Mutating a Helical Minibinder Against Flagellar FliJ

The binder covered a largely helical surface of the flagellar protein FliJ from Caloranaerobacter, formed by two stretches far apart in sequence. Hydrophobic side chains lay along this surface, bordered by lysines, an arginine and glutamates.

The target sequence was: MQNNFKFKFQKILEYRETVENLRLADYNRAKEVLRTEENKLRELMNYKKNELAMRNINVKNTTIFDLKNYNMIIDYINKEIVEQKARVYNAKDVVDSKKKNLLEALKEKKMMEKIKEKHYNEFIYEIKKEEDKLVDEIVNFRSSKN

The starting minibinder, 73 residues long, was: MREKIKKIIEKALEILKELGGDTKDVELNILMLEVFYDYVDDIDDEEDLEELLEIVEGILKRVEKLKKKRKSS

Here is the predicted structure of the unmutated complex.
């Protein structure tokens, strides 16, 4: 089929594709940040688990002074966990925001693609219409000779 | 629904032109909305009209948010 179809608004479509790619890159970077913050939270939770295990092992030989030290360490770790959970929450909000931006860009590009498809179908229809005229002229010419 | 879509596009265009900024981003968004405005009358499928409504509602919300940021700064 002919490759002569030129979409009048091709520049707008190309801009939408560029915007989509930028939003995809933003979304992927936000997901990477979230993964990093989730890993940090996991490390803190493992650290807390290990500290609690050490306290439980040492309970029979633990002085009052040692018990106060374990509790101070656990309190510090709990504070760090709360702060890290806030960082994870903020990173999730950024991921959601970038996802919404990507979805908007995809929908806008898709609509421009539908408009391009409509214009292409109109172009093909006009080609077929001209072909049908040529066939009719040939048939009429042949009939008039007889 | 076509009239609703057209009114939403008109409002988004007014805000974009008001924001100005002479950037290619603003100019190309204006052109896209003008293409959508003309296309609305060519849509026969109700699902496609609903999709366009969602798109232009999203654009209007985004543009209104940009206008608020400029006023609050």

Binder helix 2 lay across the target's Phe9, Ile12, Tyr15, Arg16, Met111, Met112 and Ile115 and reached Lys118, while helix 3 ran beside the stretch from Glu104 to Lys114. Every mutation was made in the binder, on the best design so far, called the template. All structures and changes in binding were computed, and none was checked by experiment.

The first step was Tyr39Leu/Glu51Pro, which according to the prediction made the binder far worse at holding the target. Tyr39 had rested on the target's Met111, Ile115 and Lys118, and Glu51 had touched Met111 and formed a salt bridge with Lys114. The variant could not be placed reliably, so its contacts were unknown. Proline disrupts helices and leucine has less reach than tyrosine, so either could have been responsible.

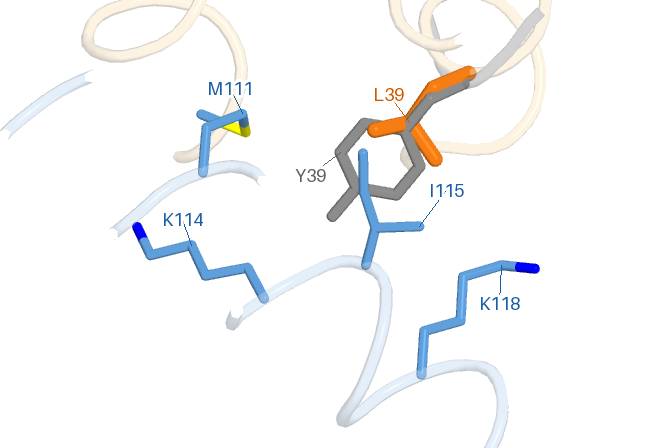
Tyr39Leu, laid onto the template's pose near Met111, Lys114, Ile115 and Lys118, with the old side chain gray, the new one orange and target residues blue. In every panel, a dashed line is a polar contact in that particular model; the text goes by what most predictions agree on, which may be fewer bonds.

Against the same template, Met32Phe/Tyr39Ile was predicted to bind much more weakly. Met32 had sat between the two target stretches, touching Ile12, Arg16, Glu108 and Met112. No dependable pose emerged. A rigid ring may fit poorly where methionine can bend, and isoleucine may have covered too little of the patch under Tyr39.

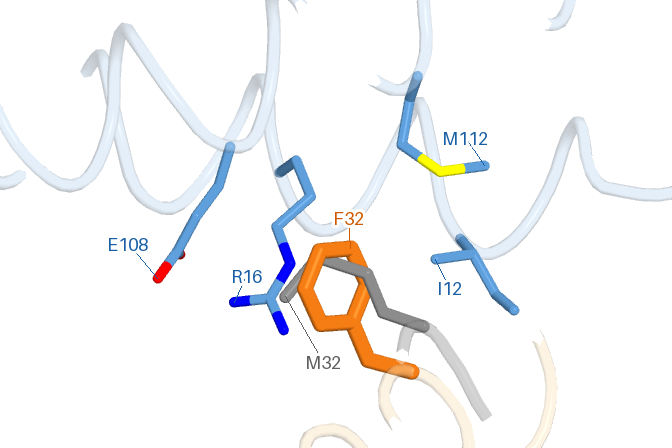
Met32Phe beside the target's Ile12, Arg16, Glu108 and Met112.

Modeling suggested that, upon Met32Arg/Asp42Asn, the binder lost much of its affinity. Its position on the target was again uncertain. Arginine would bring a positive charge into a partly hydrophobic site beside the target's Arg16, while asparagine lacks the charge with which Asp42 had paired with the target's Lys118.

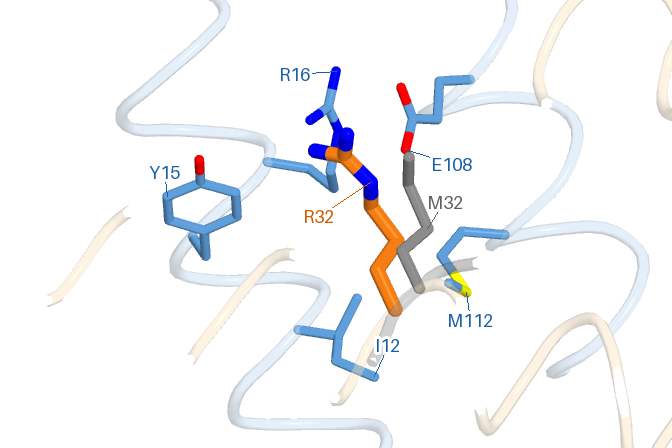
Met32Arg among target residues Ile12, Tyr15, Arg16, Glu108 and Met112.

With Tyr39Phe/Glu54Arg, the binder was predicted to hold the target far less well. Phe39 kept the target's Ile115 and Lys118 but lost Met111. Glu54 had only grazed the target's Lys107, and Arg54 found no lasting partner. Both the missing hydroxyl and a positive charge near that lysine were plausible costs.

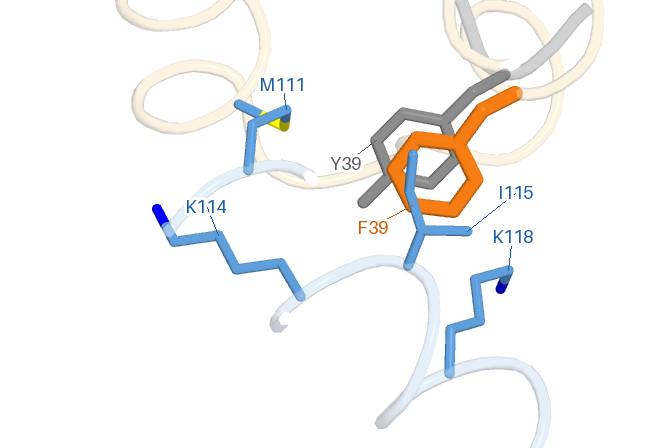
Tyr39Phe with the target's Met111, Lys114, Ile115 and Lys118.

Asn29Glu/Glu51Ile fell far below the template in predicted binding. Asn29 had made a hydrogen bond to the target's Arg16, and Glu51 a salt bridge to Lys114. Glutamate might seem a natural partner for arginine, but the pair of mutations gave no trustworthy pose in which to examine that idea.

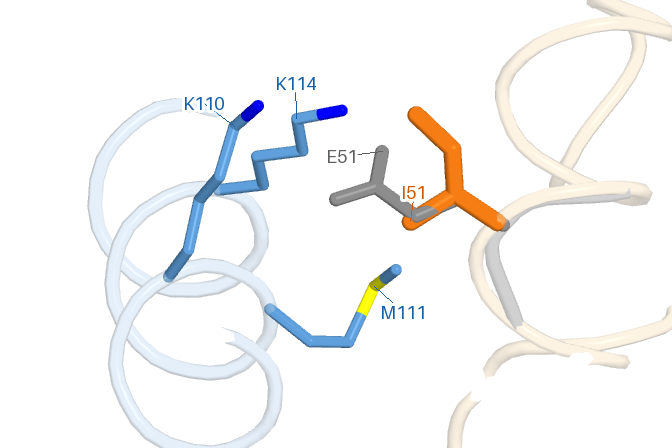
Glu51Ile, laid onto the template's pose, near the target's Lys110, Met111 and Lys114.

Upon Val35Ser/Asp42Glu, the modeled affinity dropped plainly. Val35 had nestled against the target's Phe9, Met112 and Ile115, whereas the small, polar serine reached only Phe9. Glu42 still touched the target's Lys118, but lost the salt bridge and came close to the like-charged Glu122. Poorer packing and poorer charge pairing probably both contributed.

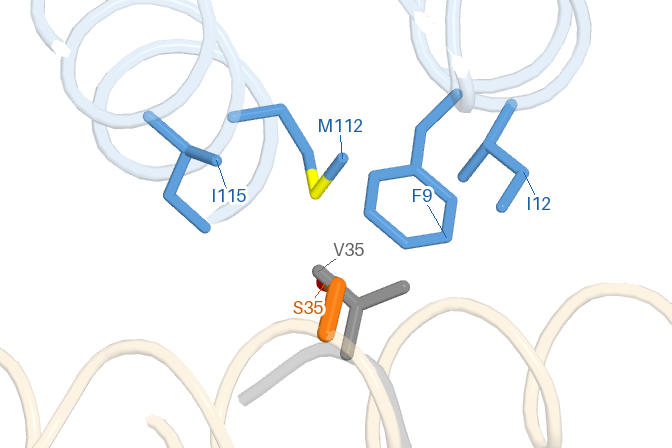
Val35Ser facing the target's Phe9, Ile12, Met112 and Ile115.

According to the prediction, Asp48Glu/Leu52Met made the binder better at holding the target, and this variant became the template. Met52 lay against the target's Met111, as leucine had. Glu48 gave up the salt bridge to Lys114 and only brushed that residue and Met111, while the binder's Glu51 stopped packing on Met111. The contacts did not explain the gain, although a flexible methionine may have fitted its neighbor more closely.

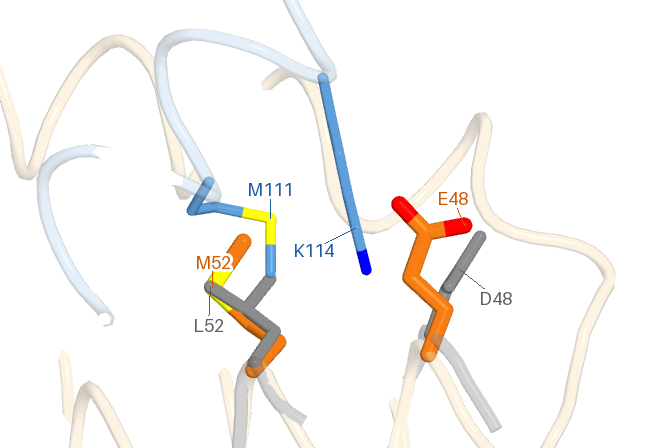
Asp48Glu/Leu52Met next to the target's Met111 and Lys114.

Compared with this new template, Phe36Gln/Asp42Ala was computed to be far worse. Phe36 had covered the target's Met111, Met112 and Ile115, and the variant had no reliable pose. A polar amide is a poor substitute for a ring on such a hydrophobic patch, and alanine could not pair with the target's Lys118.

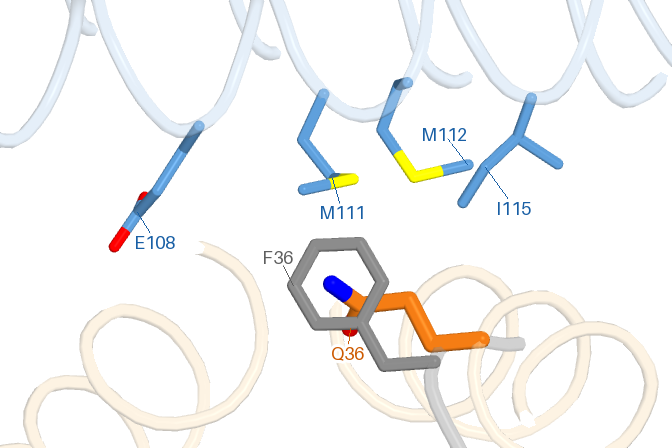
Phe36Gln near the target's Glu108, Met111, Met112 and Ile115.

Modeling indicated a large loss of affinity upon Met32Gln/Glu54Arg. Gln32 kept the target's Ile12 and Arg16, even forming a hydrogen bond to the latter, but let go of Glu108 and Met112. In this template Glu54 formed a salt bridge with the target's Lys107, which Arg54 abolished. The new hydrogen bond apparently could not repay the weakened hold on that second stretch.

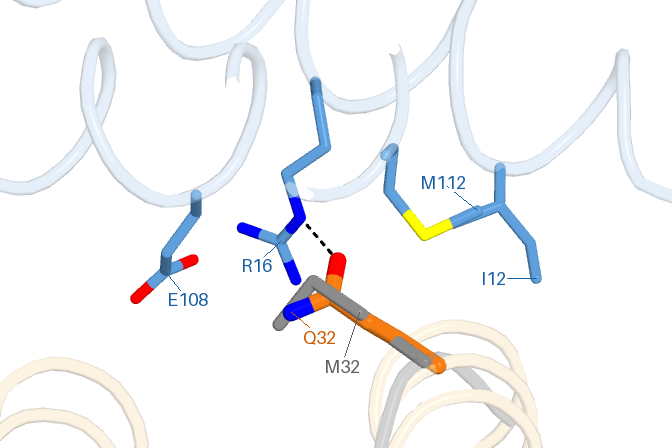
Met32Gln with the target's Ile12, Arg16, Glu108 and Met112.

Leu28Ala/Glu51Val left the binder, by prediction, no better or worse at holding the target, and the template was kept. Ala28 still touched the target's Tyr15, although the binder's Asp25 no longer packed against that ring. Val51 traded the salt bridge with Lys114 for a glancing contact with Met111. Neither the bulk of Leu28 nor this salt bridge seemed essential.

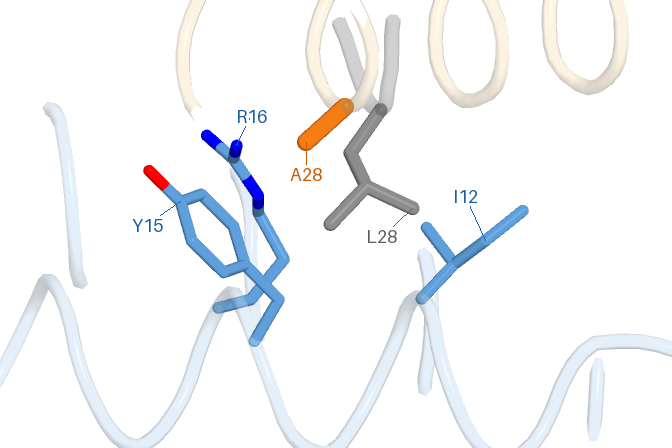
Leu28Ala beside the target's Ile12, Tyr15 and Arg16.

Relative to the template, Phe36Met/Glu48Gln was predicted to bind far more weakly. Gln48 skimmed the target just as glutamate had, but Met36 held only Met112, losing Met111 and Ile115. Contacts shifted along helix 2 as well: Asn29 moved its hydrogen bond from the target's Arg16 to Tyr15, and Met32 lost Glu108. The broad phenylalanine ring may therefore have helped to seat the whole helix.

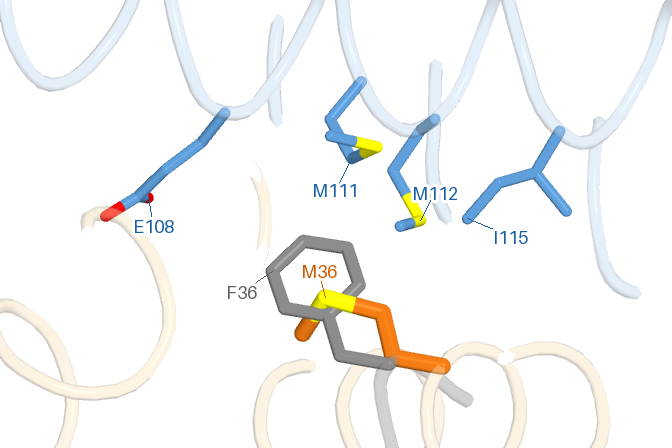
Phe36Met against the target's Glu108, Met111, Met112 and Ile115.

Upon Asp25Thr/Tyr39Phe, the binder lost much of its modeled affinity. Thr25 touched the target's Tyr15 without the hydrogen bond that aspartate had made. Phe39 reached the target's His119 but once more left Met111. That this loss recurred alongside a different mutation suggested that tyrosine positioned its ring better, although Tyr39Phe was never tested alone.

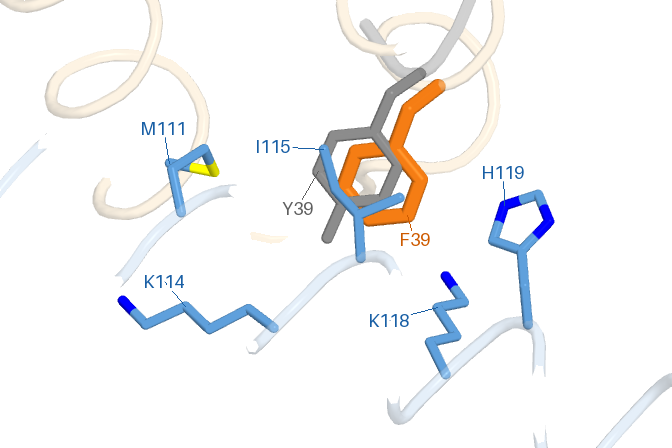
Tyr39Phe with the target's Met111, Lys114, Ile115, Lys118 and His119.

The prediction for Leu28Arg/Glu48Ala was a far poorer hold on the target, and no convincing pose was found. Leu28 had leaned on the target's Tyr15, whereas Glu48 had scarcely met Met111 and Lys114. Since alanine had been tolerated at position 28, lost leucine packing was an unlikely cause. A positive charge near the target's Arg16 was a more plausible one, though a cost from Ala48 could not be excluded.

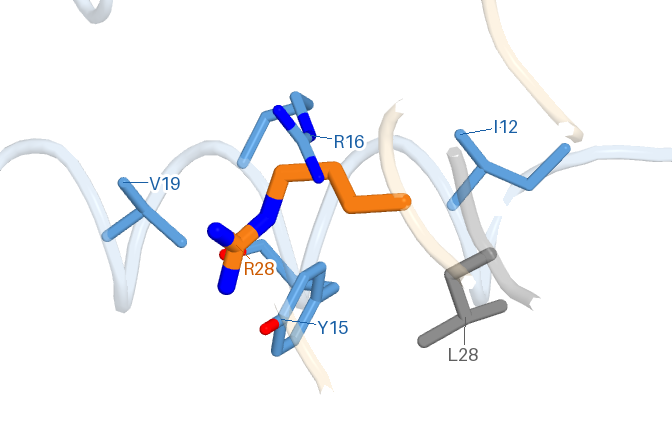
Leu28Arg, laid onto the template's pose, near the target's Ile12, Tyr15, Arg16 and Val19.

Asp25Glu/Glu48Asp was computed to be about equivalent to the template and was not carried forward. Glu25 lay on the target's Tyr15 without a hydrogen bond, while Asp48 restored the salt bridge to Lys114. These effects may have offset each other, or both may have been small. Reversing the mutation at position 48 without evident cost hinted that Met52 had supplied the earlier gain.

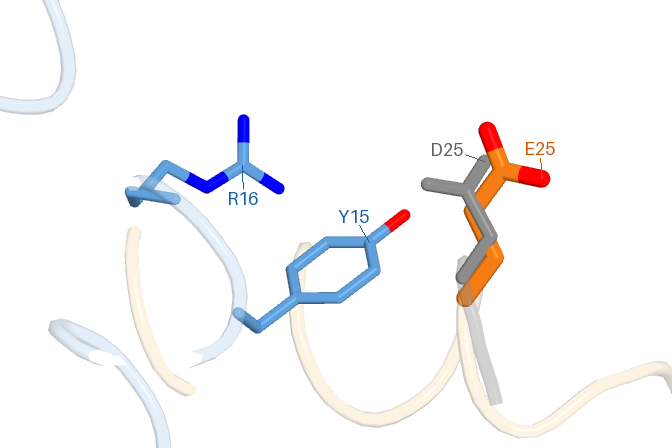
Asp25Glu beside the target's Tyr15 and Arg16.

Modeling suggested that Tyr39Trp/Met52Glu cost the binder much of its affinity. Both original residues had rested on the target's Met111, and the variant could not be positioned with confidence. Tryptophan may have been too bulky for the site, and glutamate would have placed a charge against a hydrophobic side chain.

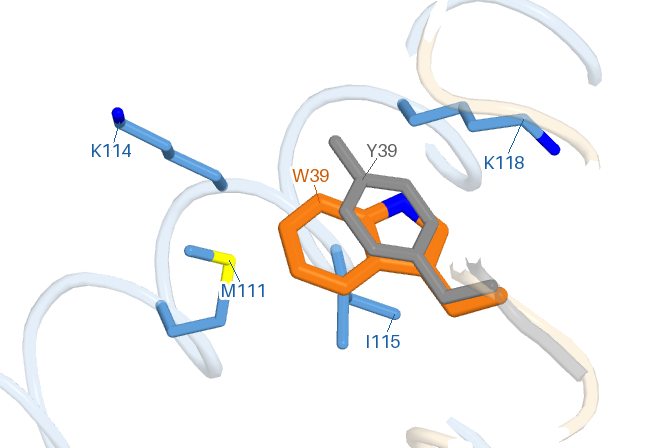
Tyr39Trp, laid onto the template's pose, near the target's Met111, Lys114, Ile115 and Lys118.

According to the prediction, Glu48Leu/Ile59Ala left the binder far worse at holding the target. Leu48 packed more fully on the target's Met111 and Lys114, but Ala59 lost the contact Ile59 had made with Glu108. On helix 2, Met32 also lost the target's Met112, and Tyr39 slipped from Met111 toward His119. Extra packing at the edge seemed not to compensate for a disturbed center.

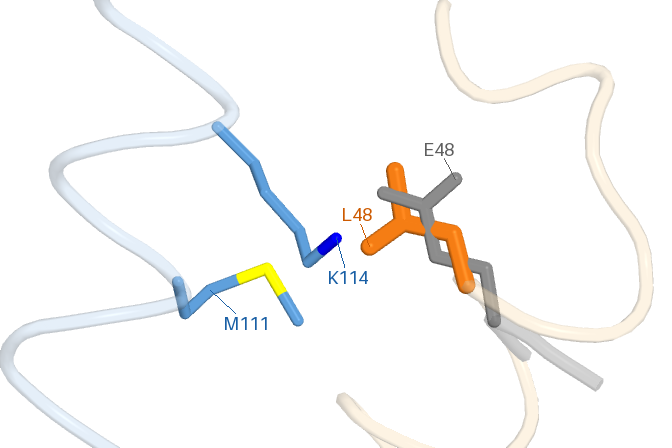
Glu48Leu against the target's Met111 and Lys114.

Measured against the template in the computation, Lys24Glu/Leu28Met was predicted to bind better, and it was adopted. Lys24 had made no lasting contact, whereas Glu24 lay against the target's Tyr15. Met28 kept Tyr15 and also reached Lys11 and Ile12. The longer methionine probably filled more of this surface, and an acidic residue may have suited the positively charged neighborhood, but their contributions were not separated.

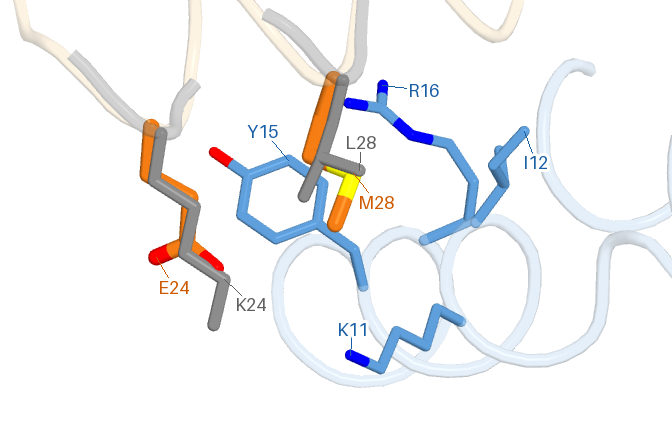
Lys24Glu/Leu28Met with the target's Lys11, Ile12, Tyr15 and Arg16.

This variant was the best overall. It carried Lys24Glu/Leu28Met/Asp48Glu/Leu52Met, had a confidently modeled interface, and was predicted to bind far better than the starting design.

Its sequence was: MREKIKKIIEKALEILKELGGDTEDVEMNILMLEVFYDYVDDIDDEEELEEMLEIVEGILKRVEKLKKKRKSS

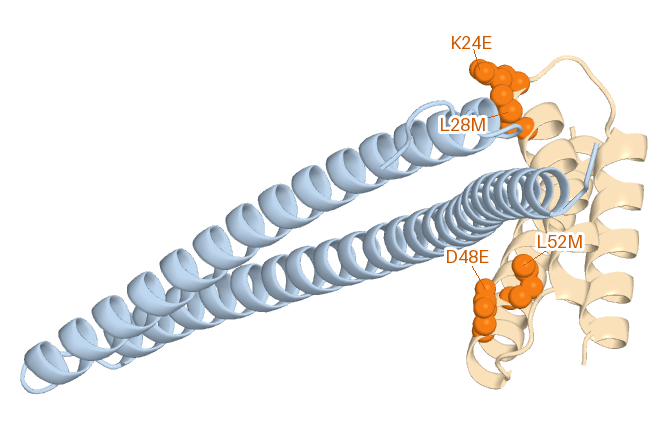
The final complex, with the target pale blue, the binder pale orange and the side chains that differ from the start as orange spheres.

Because the mutations came in pairs, the preferences of single positions remained inferences. The predictions favored a hydrophobic center on binder helix 2: flexible Met32 spanning the target's Ile12 and Met112, Val35 reaching Phe9, and aromatic Phe36 and Tyr39 covering Met111 and Ile115. They also favored methionine at binder position 28, over the target's Lys11, Ile12 and Tyr15, and at position 52, against Met111, with Ile59 keeping its bulk beside Glu108.

Around this center, the favored design set mostly acidic or polar side chains: Glu24 and Asp25 at the target's Tyr15, Asn29 at Arg16, Asp42 at Lys118 and Glu54 at Lys107. The binder's Arg62 paired with Glu104 and Glu108 but was never varied, and binder positions 25, 48 and 51 tolerated some change. The predictions argued against polar or charged residues in the center, any of the tested replacements for Met32, Phe36 or Tyr39, proline within helix 3, and new arginines near the target's own positive charges.